Student: The target is the gammaproteobacterial UPF0250 protein DD827_04520, and the binder is a nanobody, numbered sequentially along its chain.

Target: MTEETENCEEDTLFEFPCEFPIKVMGADQEKLSEVLREALQQHSPECVDREFTLRPSSKGRFVGITVTITATSKPQLDAIYQALSDSKEVLVAL

Starting nanobody: EVQLVESGGGLVQAGGSLRLSCVASGISIEGDFMAWYRQPPGNERDWVATIMDGETYYADSVKGRFTVSRDNAKNTLYLQMNSLEPEDTATYYCWDLEDSIWGQGTLVTVSS

Predicted structure:
């Protein structure tokens, strides 16, 4: 397999472990990156050094960051999303 | 004046289909992060679906039944709702992140 075969984006249908893209949006790129890295350090430390893909929003007021992690359980994902949700730097977490 | 206007709601029997529209004026929605939310009677507003840069995401409760899409030429966001269930009864709102604007909502009622 050149890639994980499971699609975690609809995680009710798939088993762990799987490759899961986490996507966040915020106004401040540096602070958004720091929040995302910290959530990974705390809940997915093997993925903390994963590469971030950054894309400005259509009108440039926000930035999107995507990181793909190897998700190992639903509680792990829930903990990551809770940490992201708790930060005012994260306007959107998908 | 900048606004989003939803339409296409109505009364439909369970198992039926509806297509909602969200027409934007005063802004271009091309490429914007946009979402549909819904608010069931007496409940909080819940996320339904998101479109961003050609990617789409869905709440588990609507996966496989609902499809979000965008027509840039018409400056319109759509929500195609198939296999409707009474639990889908809600006021549906569209939202644009970039301009921080909500529509006024369109009511969908699904009867058994």
């Amino acid at each position: 397999m050149t890639e994980e075969t499971e699609n975690c984006e609809e995680d009710t249908l798939f088993e762990f472990p799987c490759e899961f893209p986490i996507k966040v949006m915020g106004a401040d790129q540096e602070k958004l990156s720091e929040v995302l890295r910290e959530a990974l350090q705390q809940h997915s430390p093997e993925c903390v050094d994963r590469e971030f893909t950054l894309r400005p929003s259509s009108k440039g007021r926000f930035v999107g960051i995507t990181v793909t992690i190897t998700a190992t359980s639903k509680p792990q994902l829930d903990a990551i999303y809770q940490a992201l949700s708790d930060s005012k730097e994260v306007l959107v977490a998908l | 004046e900048v606004q989003l206007v939803e339409s296409g709601g109505g009364l439909v029997q369970a198992g039926g289909s509806l297509r909602l529209s969200c027409v934007a004026s005063g802004i271009s929605i091309e490429g914007d992060f946009m979402a549909w939310y819904r608010q069931p009677p007496g409940n909080e507003r819940d996320w339904v679906a998101t479109i961003m840069d050609g990617e789409t995401y869905y709440a588990d409760s609507v996966k496989g039944r609902f499809t979000v899409s965008r027509d840039n030429a018409k400056n319109t966001l759509y929500l195609q709702m198939n296999s409707l269930e009474p639990e889908d009864t809600a006021t549906y709102y569209c939202w644009d992140l970039e301009d921080s604007i909500w529509g006024q909502g369109t009511l969908v009622t699904v009867s058994s």

How does it sit?

Tutor: Every structure and binding effect here comes from computation, not measurement. The nanobody's Phe33, Trp47, Thr50, Met52, Tyr57, Trp95 and Leu97 cover a hydrophobic patch formed by target Met25, Phe62, Val92 and Leu94. Its Asp32, Glu98 and Asp99 hold the target loop from Ser57 to Arg61, while Asp53 and Glu55 pair with target Arg55 and Lys23, respectively.

Student: Does Leu97→Ala, in CDR3, bind less well than the starting design?

Tutor: Yes, it is predicted to bind less well. Leucine rests against target Met25 and Phe62, and alanine is probably too short to fill that space. The variant has no reliable pose.

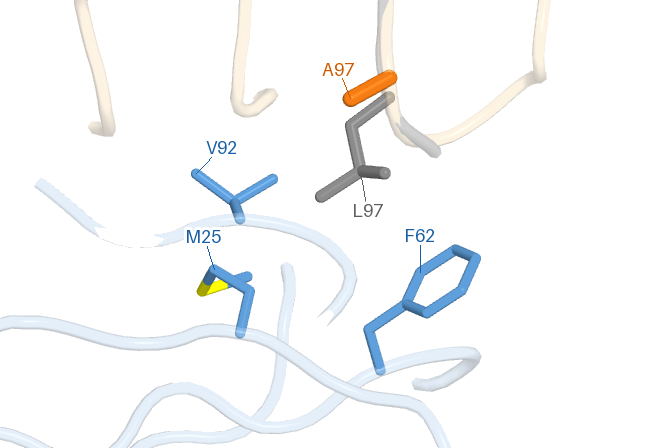
Leu97→Ala on the earlier pose near target Met25, Phe62 and Val92, with the old side chain gray, the new one orange and target residues blue. Dashes in these pictures mark polar contacts in a single prediction; some don't hold up in repeat predictions, and the text doesn't count them.

Student: Does Tyr57→Lys, in CDR2, improve affinity?

Tutor: No, predicted affinity drops. The tyrosine ring lies against target Lys23 and Leu94. Lysine's placement is uncertain, but removing the ring and bringing a positive charge near Lys23 could both hurt.

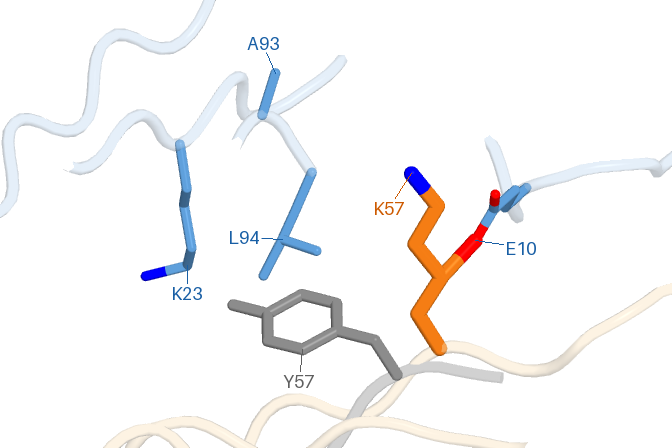
Tyr57→Lys near target Lys23 and Leu94.

Student: Which way do Thr50→Ser, Glu98→Asp and Asp99→Gln together move binding?

Tutor: Downward, in the model. Thr50 touches target Leu94, Glu98 hydrogen-bonds to the target loop, and Asp99 pairs with its Lys59 and Arg61. The swaps remove a methyl group, some reach and a charge, but no dependable pose shows which matters.

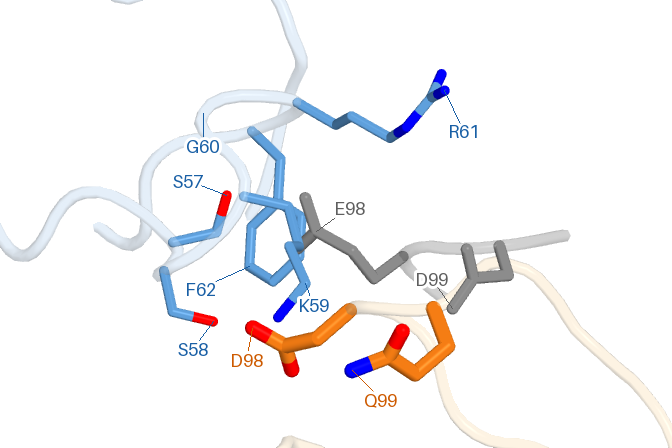
Glu98→Asp and Asp99→Gln beside the target loop from Ser57 to Phe62.

Student: For Met52→Glu, in CDR2, what is the direction of any change?

Tutor: Upward: predicted binding improves greatly. Methionine leaned on target Met25, whereas glutamate forms a salt bridge with target Lys23. The charge pairing seems to outweigh the lost packing, including that of the binder's Tyr57 against Lys23. This design becomes the current lead.

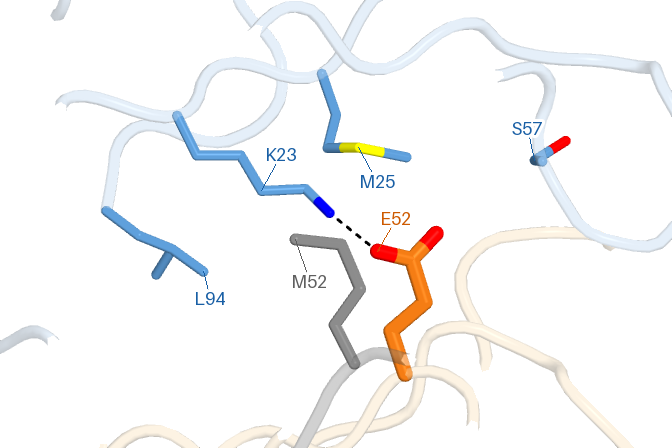
Met52→Glu near target Lys23 and Met25.

Student: Might a design with Glu30→Gly, Asp53→Asn and Glu98→Ser bind more poorly?

Tutor: Yes, much poorer binding is expected. Glu30 only grazes target Ser58, but Asp53 pairs with target Arg55, and Glu98 bonds to the target backbone from Lys59 to Arg61. Losing these acids beside a basic surface is a plausible cause, though the variant's pose is unresolved.

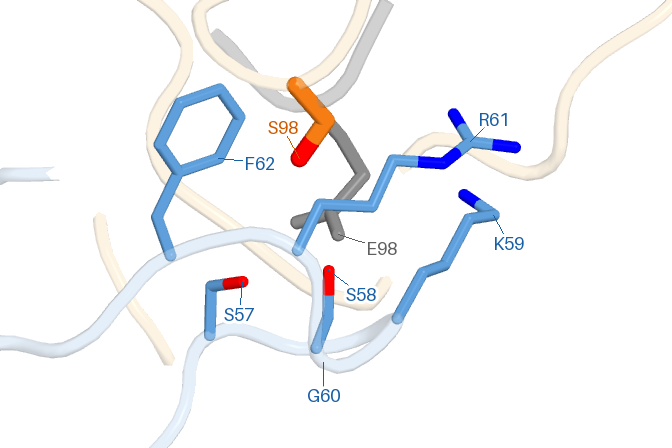
Glu98→Ser on the earlier pose, beside target Ser57 to Phe62.

Student: Do Asp32→Leu, Leu97→Ile and Glu98→Asp give the target a stronger partner?

Tutor: No, a far weaker one is predicted, with no trustworthy pose. Leucine cannot reproduce Asp32's hydrogen bond to target Ser58 or its salt bridge to Lys59. The other swaps reshape CDR3 where it meets the patch and loop, so the blame cannot be divided.

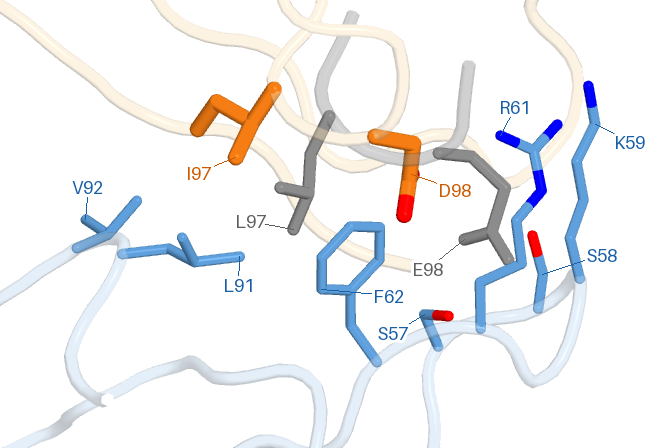
Glu98→Asp and Leu97→Ile near target Ser57, Lys59, Arg61 and Phe62.

Student: Does Gly31→Arg, in CDR1, bind less well than the current lead?

Tutor: No, about as well, by prediction. Both residues merely brush target Ser58, which probably explains why so different a side chain is tolerated. The lead keeps glycine.

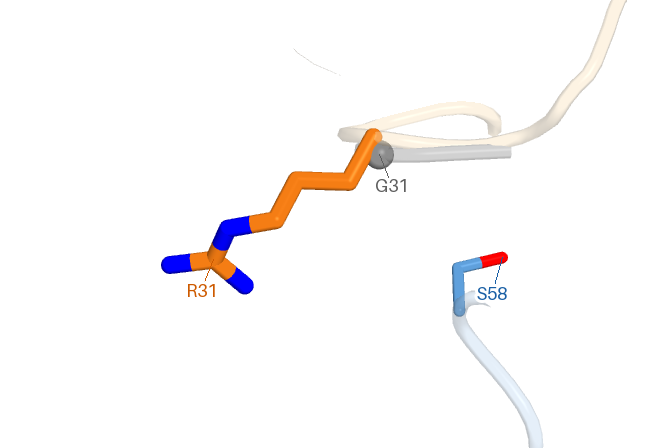
Gly31→Arg near target Ser58.

Student: Does Leu97→Met improve affinity?

Tutor: No, computed affinity is steady. Methionine keeps the contacts with target Met25 and Phe62 and also reaches Leu91. A flexible hydrophobic chain apparently serves as well as leucine, which stays.

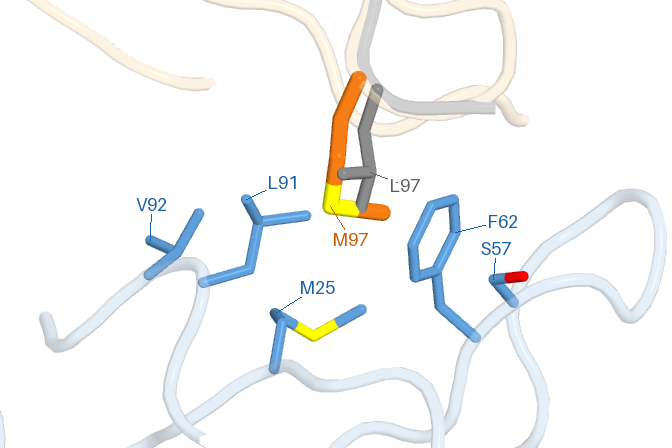
Leu97→Met among target Met25, Phe62 and Leu91.

Student: Where do Glu52→Trp, Gly54→Asp and Leu97→Ile take binding?

Tutor: Sharply downward, in the prediction. Trp52 trades the salt bridge with target Lys23 for packing against Arg55 and Gly64. Ile97 keeps target Phe62 but loses Met25, and Asp54 finds no lasting partner. The nanobody also shifts, parting its Trp95 from target Val92 and its Asp99 from Arg61.

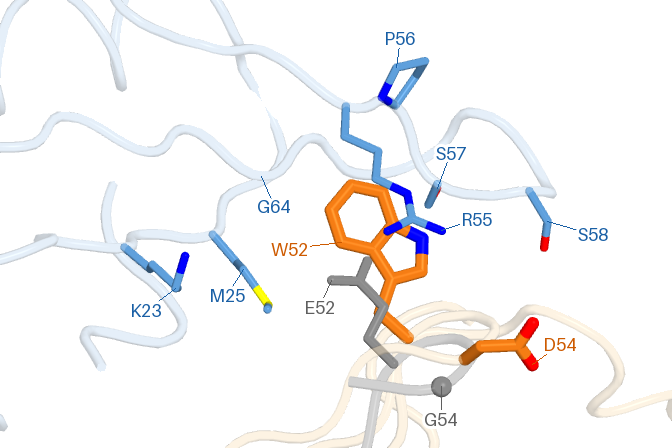
Glu52→Trp and Gly54→Asp near target Lys23, Arg55 and Gly64.

Student: And the direction for Glu55→Asp, in CDR2?

Tutor: Upward: modelled binding improves. In the current lead, the binder's Glu55 pairs with target Arg55. Aspartate keeps that salt bridge, and the binder's Glu52 now packs against the same arginine. The shorter acid may let this charged cluster fit more snugly. This is the new lead.

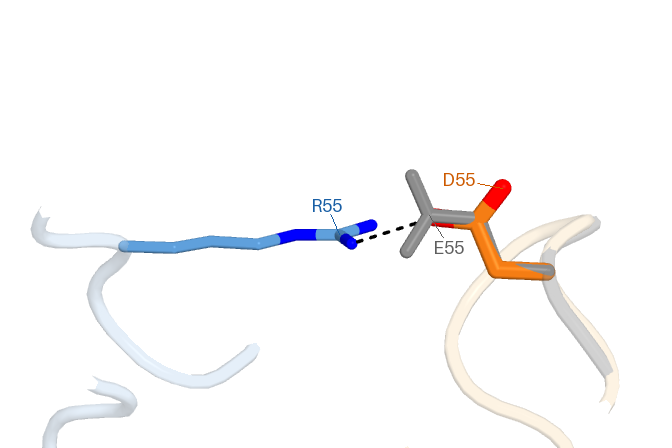
Glu55→Asp beside target Arg55, with the old binder laid onto the new pose.

Student: Might Phe33→Trp, Glu52→Asp and Asp55→Glu weaken binding?

Tutor: Yes, it is expected to be much poorer. Trp33 keeps target Met25, Val92 and Leu94 and adds Lys23. Asp52 still pairs with target Lys23 and Arg55 but stops packing on the arginine, while Glu55 loses steady contact. The binder's Glu98 also loses its bond to target Gly60. Having the same charges evidently does not guarantee the same fit.

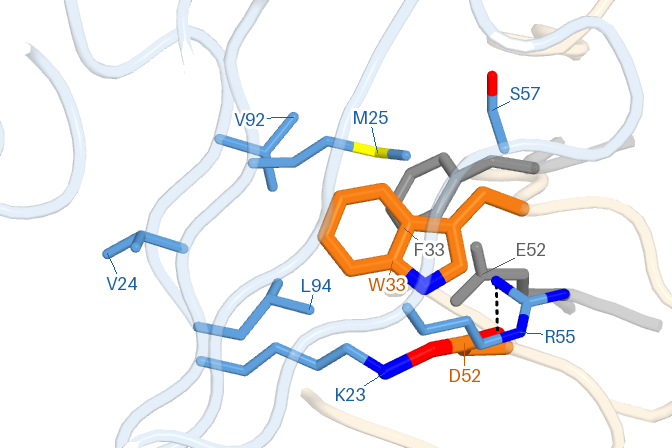
Phe33→Trp and Glu52→Asp near target Lys23, Met25, Arg55 and Leu94.

Student: Do Asp32→Glu, Tyr57→Phe and Leu97→Ser make a stronger partner?

Tutor: No, a much weaker one in the model, which cannot place it with confidence. Putting polar serine against target Met25 and Phe62 is suspect, given the alanine result. But the acid facing target Lys59 also lengthens, and the ring on Leu94 loses its hydroxyl.

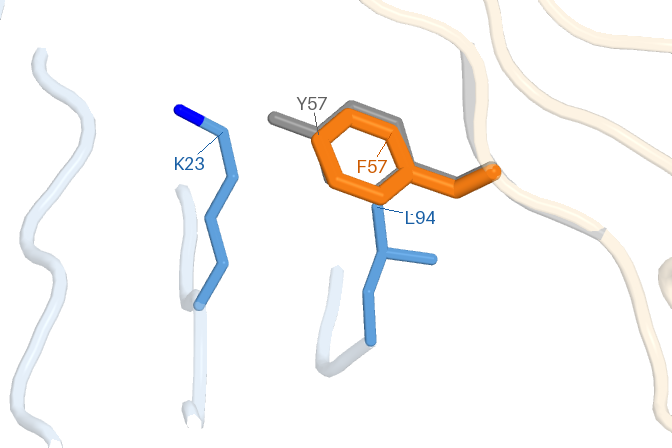
Tyr57→Phe on the earlier pose, near target Lys23 and Leu94.

Student: Does the design with Asp32→Ser, Trp95→Thr and Leu97→Tyr bind less well?

Tutor: Yes, far less well, as predicted. Ser32 only skims target Ser58 and Lys59, and Thr95 no longer reaches Val92. Tyr97 meets target Phe62, Leu91 and Val92 but leaves Met25, while the binder's Phe33 moves off Leu94 toward Phe62 and Leu91. The new contacts apparently fail to replace the old.

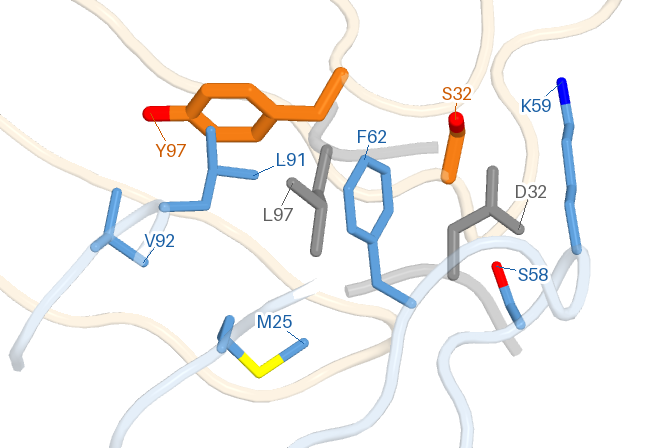
Leu97→Tyr and Asp32→Ser near target Met25, Ser58, Lys59 and Phe62.

Student: Do Ser28→Thr, Thr50→Ile and Ser100→Gln improve affinity?

Tutor: Yes, predicted affinity improves. Thr28 keeps the backbone hydrogen bond to target Lys59, Ile50 offers Leu94 a more hydrophobic neighbor, and Gln100 packs against Phe62, which serine hardly reached. Framework Trp47 gains a hydrogen bond to the backbone of target Ala93, although the binder's Asp53 lets go of Arg55. All these swaps enter the current lead.

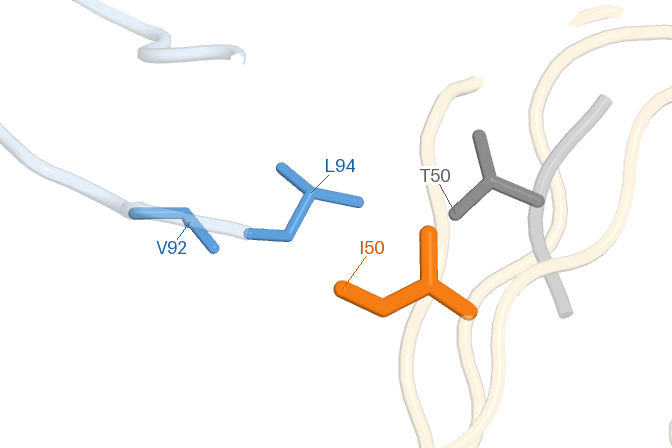
Thr50→Ile near target Val92 and Leu94.

Student: Which way does Glu98→Asp alone move binding?

Tutor: Steeply downward, by computation. Aspartate still bonds to target Ser57, Ser58 and Lys59, but loses the side-chain bonds to the backbone of Gly60 and Arg61. It seems too short to span the loop. The binder's Trp47 also loses target Ala93, and Asp99 gaining Lys59 does not compensate.

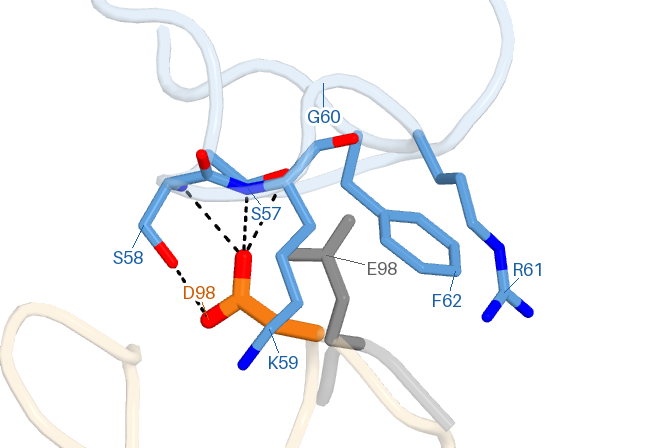
Glu98→Asp within the target loop from Ser57 to Phe62.

Student: What is the direction for Thr28→Asp, Leu97→Trp and Gln100→Met?

Tutor: Downward: modelled binding deteriorates badly. Asp28 keeps the backbone bond to target Lys59, but Trp97 loses Met25, and Met100 leaves Phe62 for Arg61. Despite new polar contacts elsewhere, the binder's Ile50 and Trp47 lose their links to target Leu94 and Ala93, respectively. The bulky tryptophan may disturb the seating, though its effect is not isolated.

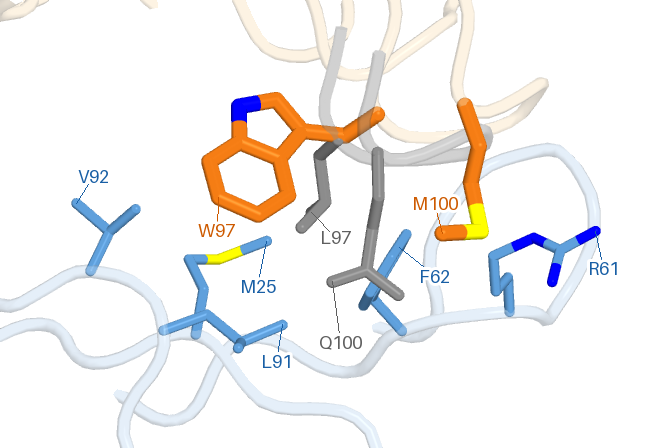
Leu97→Trp and Gln100→Met near target Met25, Arg61 and Phe62.

Student: Might Gln100→Ser bind more poorly?

Tutor: Yes, much poorer binding is expected. Serine scarcely reaches target Phe62, and the bond from the binder's Trp47 to target Ala93 disappears. This single reversal shows that glutamine matters alongside Thr28 and Ile50, probably by covering Phe62.

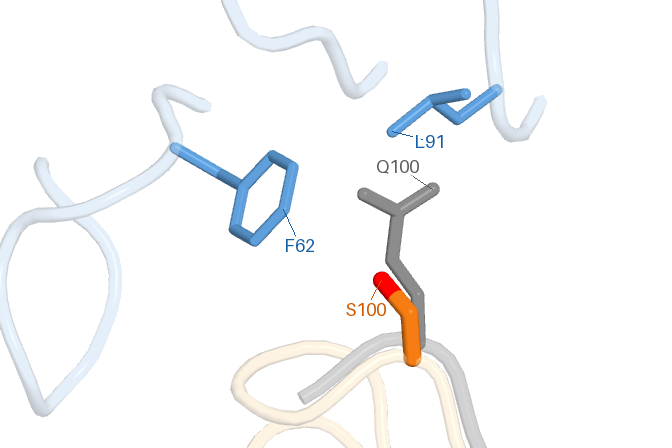
Gln100→Ser near target Phe62 and Leu91.

Student: Which design is best overall?

Tutor: The one carrying Ser28→Thr, Thr50→Ile, Met52→Glu, Glu55→Asp and Ser100→Gln. It is predicted to bind far better than the start, with a confidently modelled interface.

Its sequence: EVQLVESGGGLVQAGGSLRLSCVASGITIEGDFMAWYRQPPGNERDWVAIIEDGDTYYADSVKGRFTVSRDNAKNTLYLQMNSLEPEDTATYYCWDLEDQIWGQGTLVTVSS

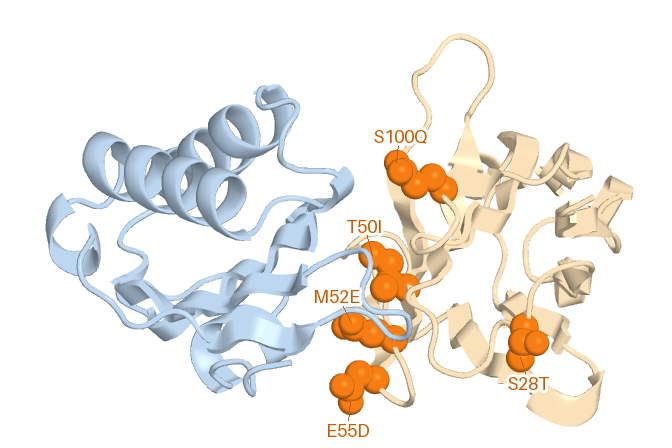
The whole final complex, with the target pale blue, the binder pale orange and side chains that differ from the start as orange spheres.

Student: So what does this target want from a binder?

Tutor: The predictions favor hydrophobic cover for its patch and acids of the right length for its basic residues. That means Glu52 for target Lys23 and Arg55, the shorter Asp55 for Arg55, and Glu98 spanning the target loop, supported by Asp32 and Asp99. On the patch, they favor leucine or methionine at binder position 97 and Gln100 against target Phe62, with Phe33, Trp47, Ile50, Tyr57 and Trp95 covering target Met25, Val92 and Leu94.

They argue against shortening the binder's side chains at 97, 98 or 100, and against lysine at 57. Aromatic rings at 52 or 97 and replacements for Asp32 also fare poorly, though only ever in combination with other swaps.